The target is a YwqK family antitoxin from a Winogradskyella toxin-antitoxin system, possibly a single domain of it. The site spans several strands and their neighboring loops, mixing aromatic and charged side chains.

Target sequence: MKKQLTLIVILLINLMVFGQSQDEKAPEGKIKDHKGYNDAGKLIAEGKIDEGYHKYGKWVYYHYSGVKSQEETYKNWVCVGERKRYFENGKLKEYLLYDDEGNLKECKRYYSNGQLRLESATDGQFDDWNPYFDGTVIMYHENGALMMVGQMEDKKCKGDWVYYNDDGTIKETVDKTGEYFYDD

The binder is a nanobody, with starting sequence: QVQLQESGGGLVQAGGSLRLSCAASGRTDSIYESGWFRQAPGTEREFVAAIEWSYDVHYYADSVKGRFTISIDKAKNTVYLQMNSLKPEDTAVYYCAARFGYDREQRYDYWGQGTQVTVSS

Modelled complex:
Amino acid sequence: MKKQLTLIVILLINLMVFGQSQDEKAPEGKIKDHKGYNDAGKLIAEGKIDEGYHKYGKWVYYHYSGVKSQEETYKNWVCVGERKRYFENGKLKEYLLYDDEGNLKECKRYYSNGQLRLESATDGQFDDWNPYFDGTVIMYHENGALMMVGQMEDKKCKGDWVYYNDDGTIKETVDKTGEYFYDD
Amino acid sequence: QVQLQESGGGLVQAGGSLRLSCAASGRTDSIYESGWFRQAPGTEREFVAAIEWSYDVHYYADSVKGRFTISIDKAKNTVYLQMNSLKPEDTAVYYCAARFGYDREQRYDYWGQGTQVTVSS
């Protein structure tokens, strides 16, 4: 009696799994190529969309020159993994790292000469308009010397922000609690 | 909150033209992308065209490419769909939709009430 019941349950589970293999029979056109153009007809964006018109998988964007301007990956309607933006000269401008749930983990921004300009690490915070900076924010001079270190909490500056001269000495310390930080 | 209102629908003979408008109000500075979708009776809603509000990038469904043009007047917070060389199969209710920012969720959350387009033979 137990052996026959176990066999029936295993058989039913297998039938349910095979009957649920609808992904083998996914409707034609469920995932489609999708391309965006400017007014001059030049290709500016390409990737795939699902049937609900959500970006799917890898997406690539171009400057008007045809040089890659941005690349990103979408999974479950959110950006995951690396998002990279590029200057017209092809050098990395911005690097963002998302986890598999779309939470921003890391932000780096660069000068057009390739030198690191800004970095911040954050833990699990969703993006809002410009909330990348929730934790320590570090900026560098174009020559690579430390320029500024500060803290962000709840999209606002917190506590003292320390600014440095090119020789590494402190230039000034400013309590910026409650102020907004904008990276221009 | 964004509110969308379509206008410009109507009856037109095959080969004719119509221009649809979608006026946006509310938090219009937060709109990343506007789109047009359509639905004929007994069918699923289908994508027609979209434009990113930076207006550098526009997208079209294959069935309308070359005949329809999407555009935006940001001063009026209005998105247009110019429909040329209309065919009977373009007959549908046309919906304007919008989605916000580069946020991580890529859904069209705001929809207009729809405007009827009827193309007669």
């Amino acid at each position: 009696m137990k052996k026959q019941l176990t066999l029936i349950v295993i058989l039913l589970i297998n039938l349910m799994v095979f009957g649920q293999s609808q992904d083998e029979k996914a409707p034609e056109g469920k995932i489609k190529d999708h391309k965006g153009y400017n007014d001059a007809g030049k290709l500016i964006a390409e990737g795939k969309i699902d049937e609900g018109y959500h970006k799917y998988g890898k997406w690539v964007y171009y400057h008007y020159s045809g040089v890659k301007s941005q690349e990103e990956t979408y999974k479950n309607w959110v950006c995951v993994g690396e998002r990279k933006r590029y200057f017209e000269n092809g050098k990395l401008k911005e690097y963002l790292l998302y986890d598999d749930e779309g939470n921003l983990k890391e932000c780096k921004r660069y000068y057009s000469n390739g030198q690191l300009r800004l970095e911040s690490a954050t833990d699990g915070q969703f993006d809002d308009w410009n909330p990348y900076f929730d934790g320590t924010v570090i900026m560098y001079h174009e020559n690579g010397a430390l320029m500024m270190v500060g803290q962000m909490e709840d999209k606002k500056c917190k506590g003292d922000w320390v600014y440095y001269n090119d020789d590494g000495t402190i230039k000034e310390t400013v309590d910026k609690t409650g102020e907004y930080f904008y990276d221009d | 909150q964004v509110q969308l209102q379509e206008s410009g629908g109507g009856l037109v003979q095959a080969g004719g033209s119509l221009r649809l408008s979608c006026a946006a109000s509310g938090r219009t500075d937060s709109i990343y992308e506007s789109g047009w979708f359509r639905q004929a009776p007994g069918t699923e809603r289908e994508f027609v065209a979209a434009i990113e509000w930076s207006y550098d990038v526009h997208y079209y469904a294959d069935s309308v490419k070359g005949r329809f043009t999407i555009s935006i007047d940001k001063a009026k917070n209005t998105v247009y769909l110019q429909m040329n060389s209309l065919k009977p199969e373009d007959t549908a209710v046309y919906y304007c939709a919008a989605r916000f920012g580069y946020d991580r969720e890529q859904r069209y959350d705001y929809w207009g009430q729809g405007t009827q387009v009827t193309v007669s033979s």

Both chains are numbered sequentially, without an antibody numbering scheme, and every substitution is in the binder. All structures and outcomes here are computed predictions of the interface, not measurements.

## Positions 54 and 106

The first mutant is S54P/Q106L. In CDR2, Ser54 has no steady contact, while CDR3's Gln106 rests against target Lys55 and Tyr74 and shares a backbone hydrogen bond with Trp77. With the starting design as baseline, the pair raises predicted affinity and becomes the working design.

Pro54 packs against target Trp129, Leu106 retains only Tyr74, and binder Glu52 gains a salt bridge to target Lys55. Proline's new contact may help, but neither substitution is isolated.

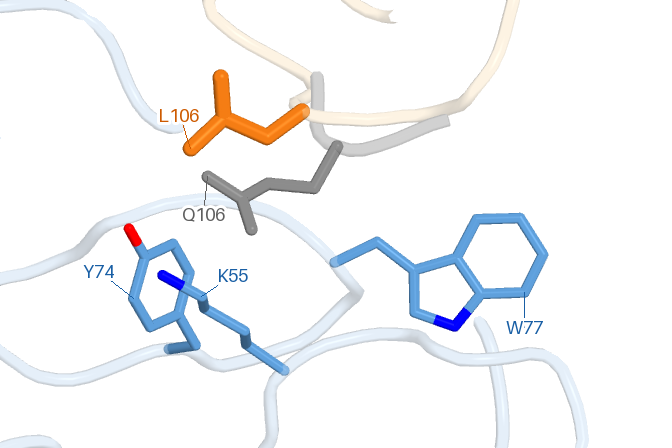
Q106L beside target Lys55, Tyr74 and Trp77, with the old side chain gray, the new one orange and target residues blue. Throughout, dashed lines are the polar contacts of just the one model drawn; the discussion ignores those that don't recur across predictions.

## Position 59

Y59R replaces a CDR2 tyrosine lying against target His34, Lys35, Gly36, Ala45 and Trp59. The prediction shows essentially no change from the working design, which is retained.

Arg59 finds no steady partner, and the binder adopts a different pose, so the tie does not show that arginine suits the tyrosine's site.

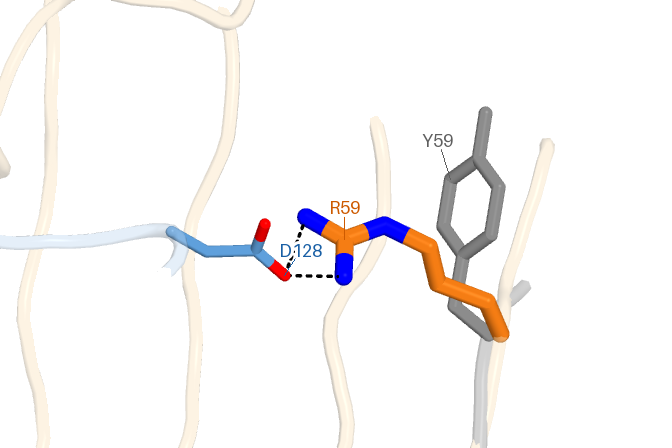
Y59R near target Asp128, with the old binder superimposed on the new pose.

## Positions 59 and 101

Y59S/G101Y changes the same tyrosine along with CDR3's Gly101, which just grazes target Trp129. When the pair is introduced, predicted binding declines sharply, and the mutant is dropped.

No reliable pose emerges. Lost aromatic packing at 59 or added bulk at 101 could be responsible.

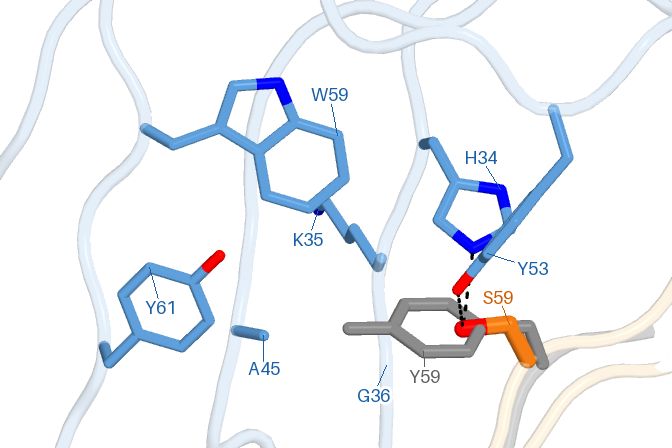
Y59S among target His34, Lys35, Gly36, Ala45 and Trp59.

## Position 101

G101R puts a long, positive side chain in place of that glycine near target Trp129. It is expected to strengthen binding and joins the working design.

Arg101 packs against target Asp128 and forms a salt bridge with it. The gain probably comes from reaching an acidic loop that glycine leaves unpaired.

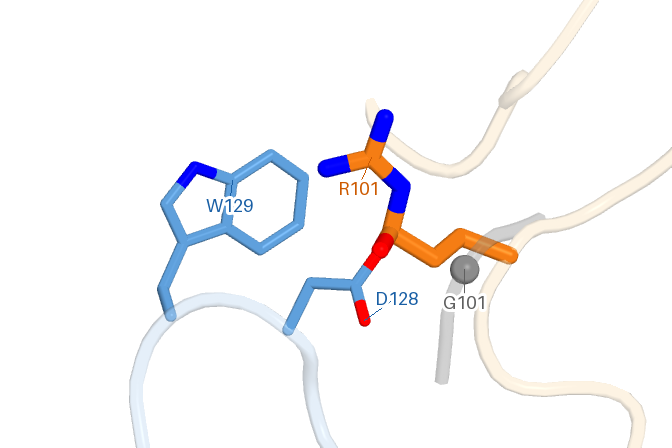
G101R beside target Asp128 and Trp129.

## Positions 29 and 59

D29E/Y59W lengthens CDR1's Asp29, which has no steady contact, and enlarges Tyr59 on the strands around target Gly36. The modelled effect on binding is strongly detrimental, so neither is kept.

The complex cannot be placed with confidence. Tryptophan may be too large for the tyrosine's site, though Glu29 could also contribute.

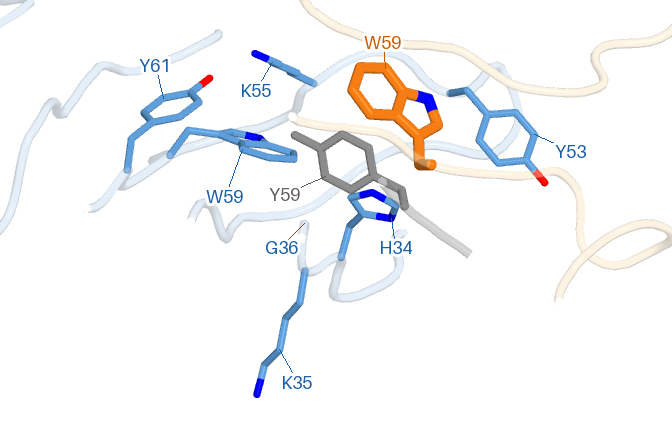
Y59W among target His34, Lys35, Gly36 and Trp59.

## Positions 101 and 104

R101P/R104T removes two CDR3 arginines. Arg101 pairs with target Asp128, while Arg104 touches Gly102 and hydrogen-bonds to Asn103. Against the target, this makes for a far worse predicted binder, and both arginines stay.

There is no dependable pose to inspect. Both replacements give up reach and charge, and proline may also distort the loop.

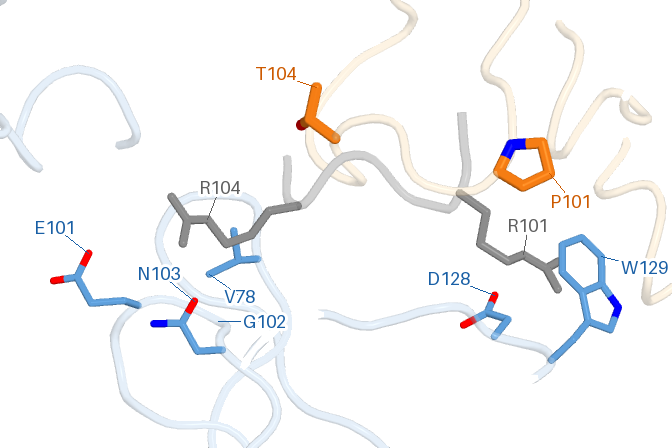
R101P/R104T superimposed on the earlier pose, near target Gly102, Asn103, Asp128 and Trp129.

## Position 58

H58L changes a CDR2 histidine that pairs backbone to backbone with target Tyr37 and makes further hydrogen bonds along Tyr37, Asn38 and Asp39. Relative to the working design, it raises predicted affinity and is carried forward.

Leu58 keeps the backbone pairing and packs against all three residues. Histidine's extra hydrogen bonds appear dispensable, perhaps because they barely repay the cost of displacing water.

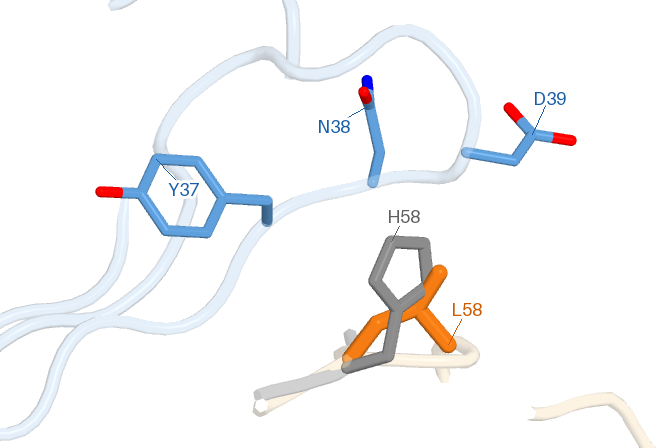
H58L beside target Tyr37, Asn38 and Asp39.

## Position 104

R104T is now made alone. Arg104 lies against target Val78, Gly102 and Phe126, and hydrogen-bonds to Asn103 and the Glu101 backbone. The computed result is a regression from the working design, so arginine remains.

Thr104 keeps only Val78 and Gly102, and binder Glu105 loses its salt bridge to target Lys25. Threonine is probably too short to span these loops.

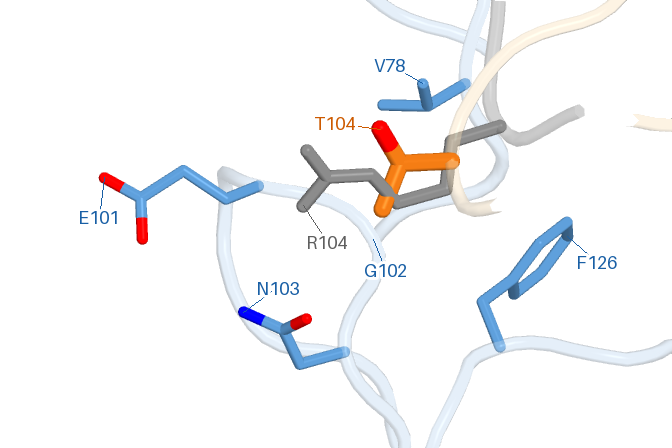
R104T among target Val78, Glu101, Gly102, Asn103 and Phe126.

## Positions 32 and 58

Y32F/L58P alters CDR1's Tyr32, which rests on target Trp129, and Leu58, the backbone partner of target Tyr37. With these substitutions, predicted binding declines steeply, and the mutant is discarded.

No trustworthy pose is found. Proline lacks the amide hydrogen used in backbone pairing, making it the likelier cause, but the lost hydroxyl at 32 is not tested separately.

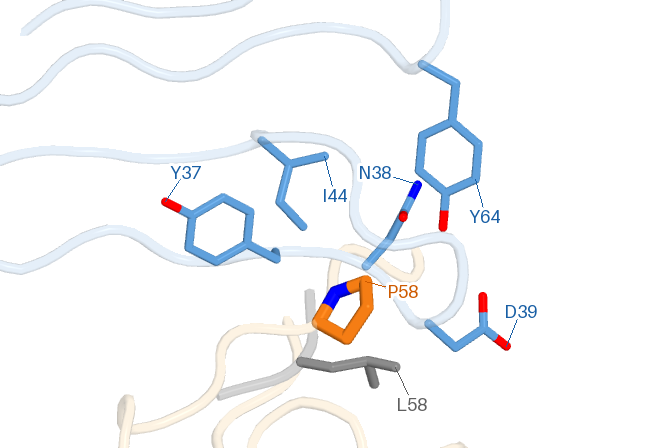
L58P near target Tyr37, Asn38 and Asp39.

## Position 107

R107T shortens a CDR3 arginine that only brushes target His54 and Trp77. It is expected to leave binding about unchanged and is not adopted.

Thr107 packs against both residues, while binder Arg104 loses its hydrogen bond to the target Glu101 backbone. These changes may offset each other.

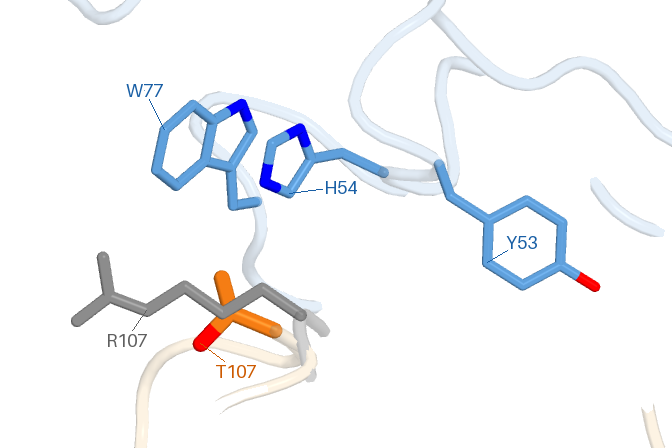
R107T beside target Tyr53, His54 and Trp77.

## Positions 32 and 106

Y32N/L106Q replaces Tyr32, on target Trp129, and restores glutamine at 106, where leucine now touches target Lys55 and Tyr74 and pairs with the Trp77 backbone. The predicted effect on binding is favorable, and both enter the working design.

Asn32 still contacts Trp129 and adds a hydrogen bond to target Asp128. Gln106 packs against target His54, Lys55, Tyr74 and Trp77, hydrogen-bonding to the Lys55 and Trp77 backbones. Both amides find polar partners, so either could account for the gain.

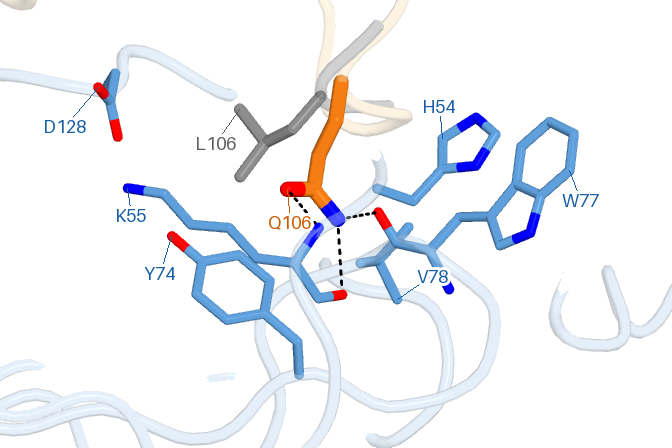
L106Q among target His54, Lys55, Tyr74 and Trp77.

## Position 29

D29S removes the charge from Asp29, which now lightly touches target Trp129. It makes for a worse binder in the prediction and is set aside.

Ser29 gains a backbone hydrogen bond to Trp129, and binder Arg27 forms a salt bridge with target Asp128. However, binder Asn32 loses its bond to Asp128, and Pro54 leaves Trp129. The rearrangement seems to cost more than it supplies.

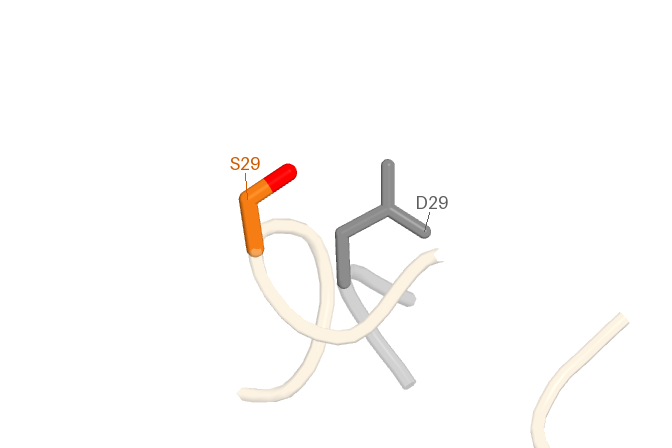
D29S, with no target residue near enough to be drawn.

## Positions 32 and 104

N32Y/R104T replaces Asn32, which contacts target Asp128 and Trp129, and Arg104, which packs on target Val78 and Phe126 and hydrogen-bonds to Gly102, Asn103 and Gly124. Measured against the working design in the model, the pair greatly lowers predicted affinity and is rejected.

Tyr32 keeps Trp129 but lacks the Asp128 bond, and Thr104 merely skims the target. R104T alone cost less in an earlier background, which suggests, without proving, that Asn32 matters too.

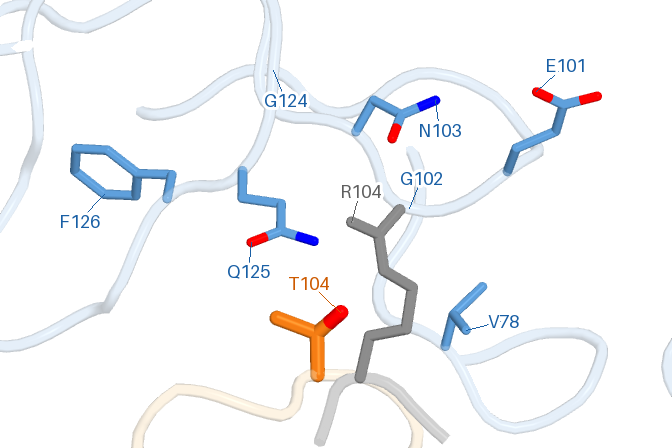
R104T near target Val78, Gly102, Asn103, Gly124 and Phe126.

## Positions 31 and 58

I31P/L58V changes CDR1's Ile31, which grazes target Trp129, and Leu58, which pairs with target Tyr37 and packs against Asn38 and Asp39. The prediction is a large regression from the working design, and neither is kept.

Val58 preserves the backbone pairing but no longer reaches Asn38 or Asp39. Pro31 has no steady contact, and neighboring Asn32 loses target Asp128 and Trp129. A shorter side chain and a reshaped CDR1 may both contribute.

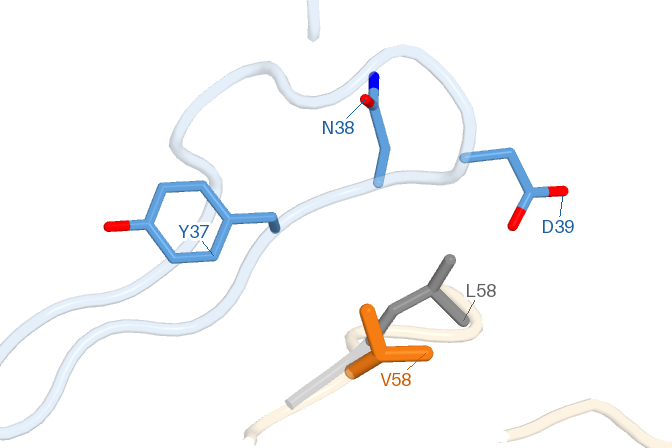
L58V beside target Tyr37, Asn38 and Asp39.

## Position 54

P54V replaces the proline resting on target Trp129. When it is introduced, modelled binding declines, so proline stays.

Val54 still packs on Trp129, but binder Asn32 loses that contact and Arg104 loses its hydrogen bond to the target Gly124 backbone. Proline's rigidity may help keep the surrounding loops in position.

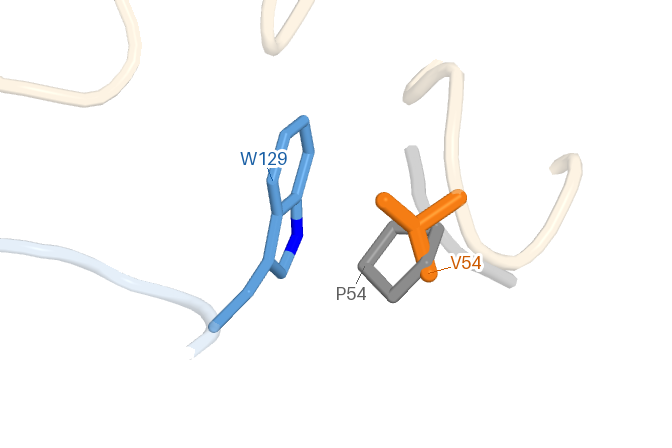
P54V beside target Trp129.

## The resulting design

The best design is the one reached with Y32N/L106Q. It differs from the start by Y32N/S54P/H58L/G101R and is predicted to bind far better, with a confidently modelled interface.

Final sequence: QVQLQESGGGLVQAGGSLRLSCAASGRTDSINESGWFRQAPGTEREFVAAIEWPYDVLYYADSVKGRFTISIDKAKNTVYLQMNSLKPEDTAVYYCAARFRYDREQRYDYWGQGTQVTVSS

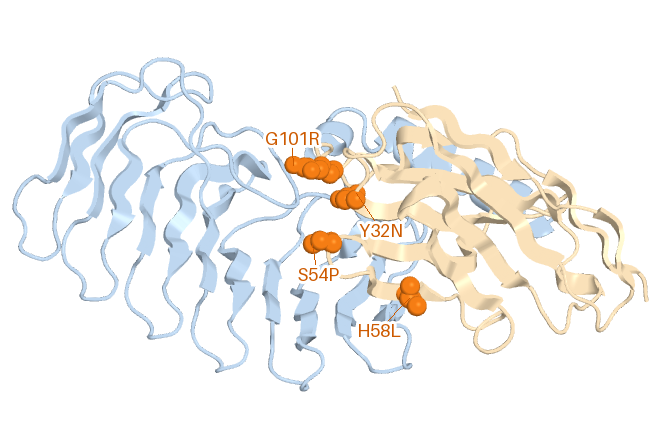
The final complex, with the target pale blue, the binder pale orange and side chains that differ from the start as orange spheres.

## What this target wants

At the target's Asp127, Asp128 and Trp129 loop, the predictions favor arginine at binder position 101, whose salt bridge is to Asp127 in the final model. They also favor rigid proline at 54 and, less certainly, a small hydrogen-bonding amide at 32.

Along the target strands, they favor leucine at 58, which preserves backbone pairing with Tyr37 while reaching Asn38 and Asp39. Tyrosine at 59 covers the patch around target Gly36 in this pose, although arginine ties in another. In CDR3, long arginine at 104 spans the loops around target Asn103 and Phe126. Glutamine at 106 fits between target Lys55 and Trp77, though its advantage over leucine is never isolated.

The predictions disfavor threonine at 104, valine at 54 and serine at 29, even though each still touches the target. Proline at 31, 58 or 101, valine at 58, and serine or tryptophan at 59 also warrant caution, but each fares badly only alongside a second substitution.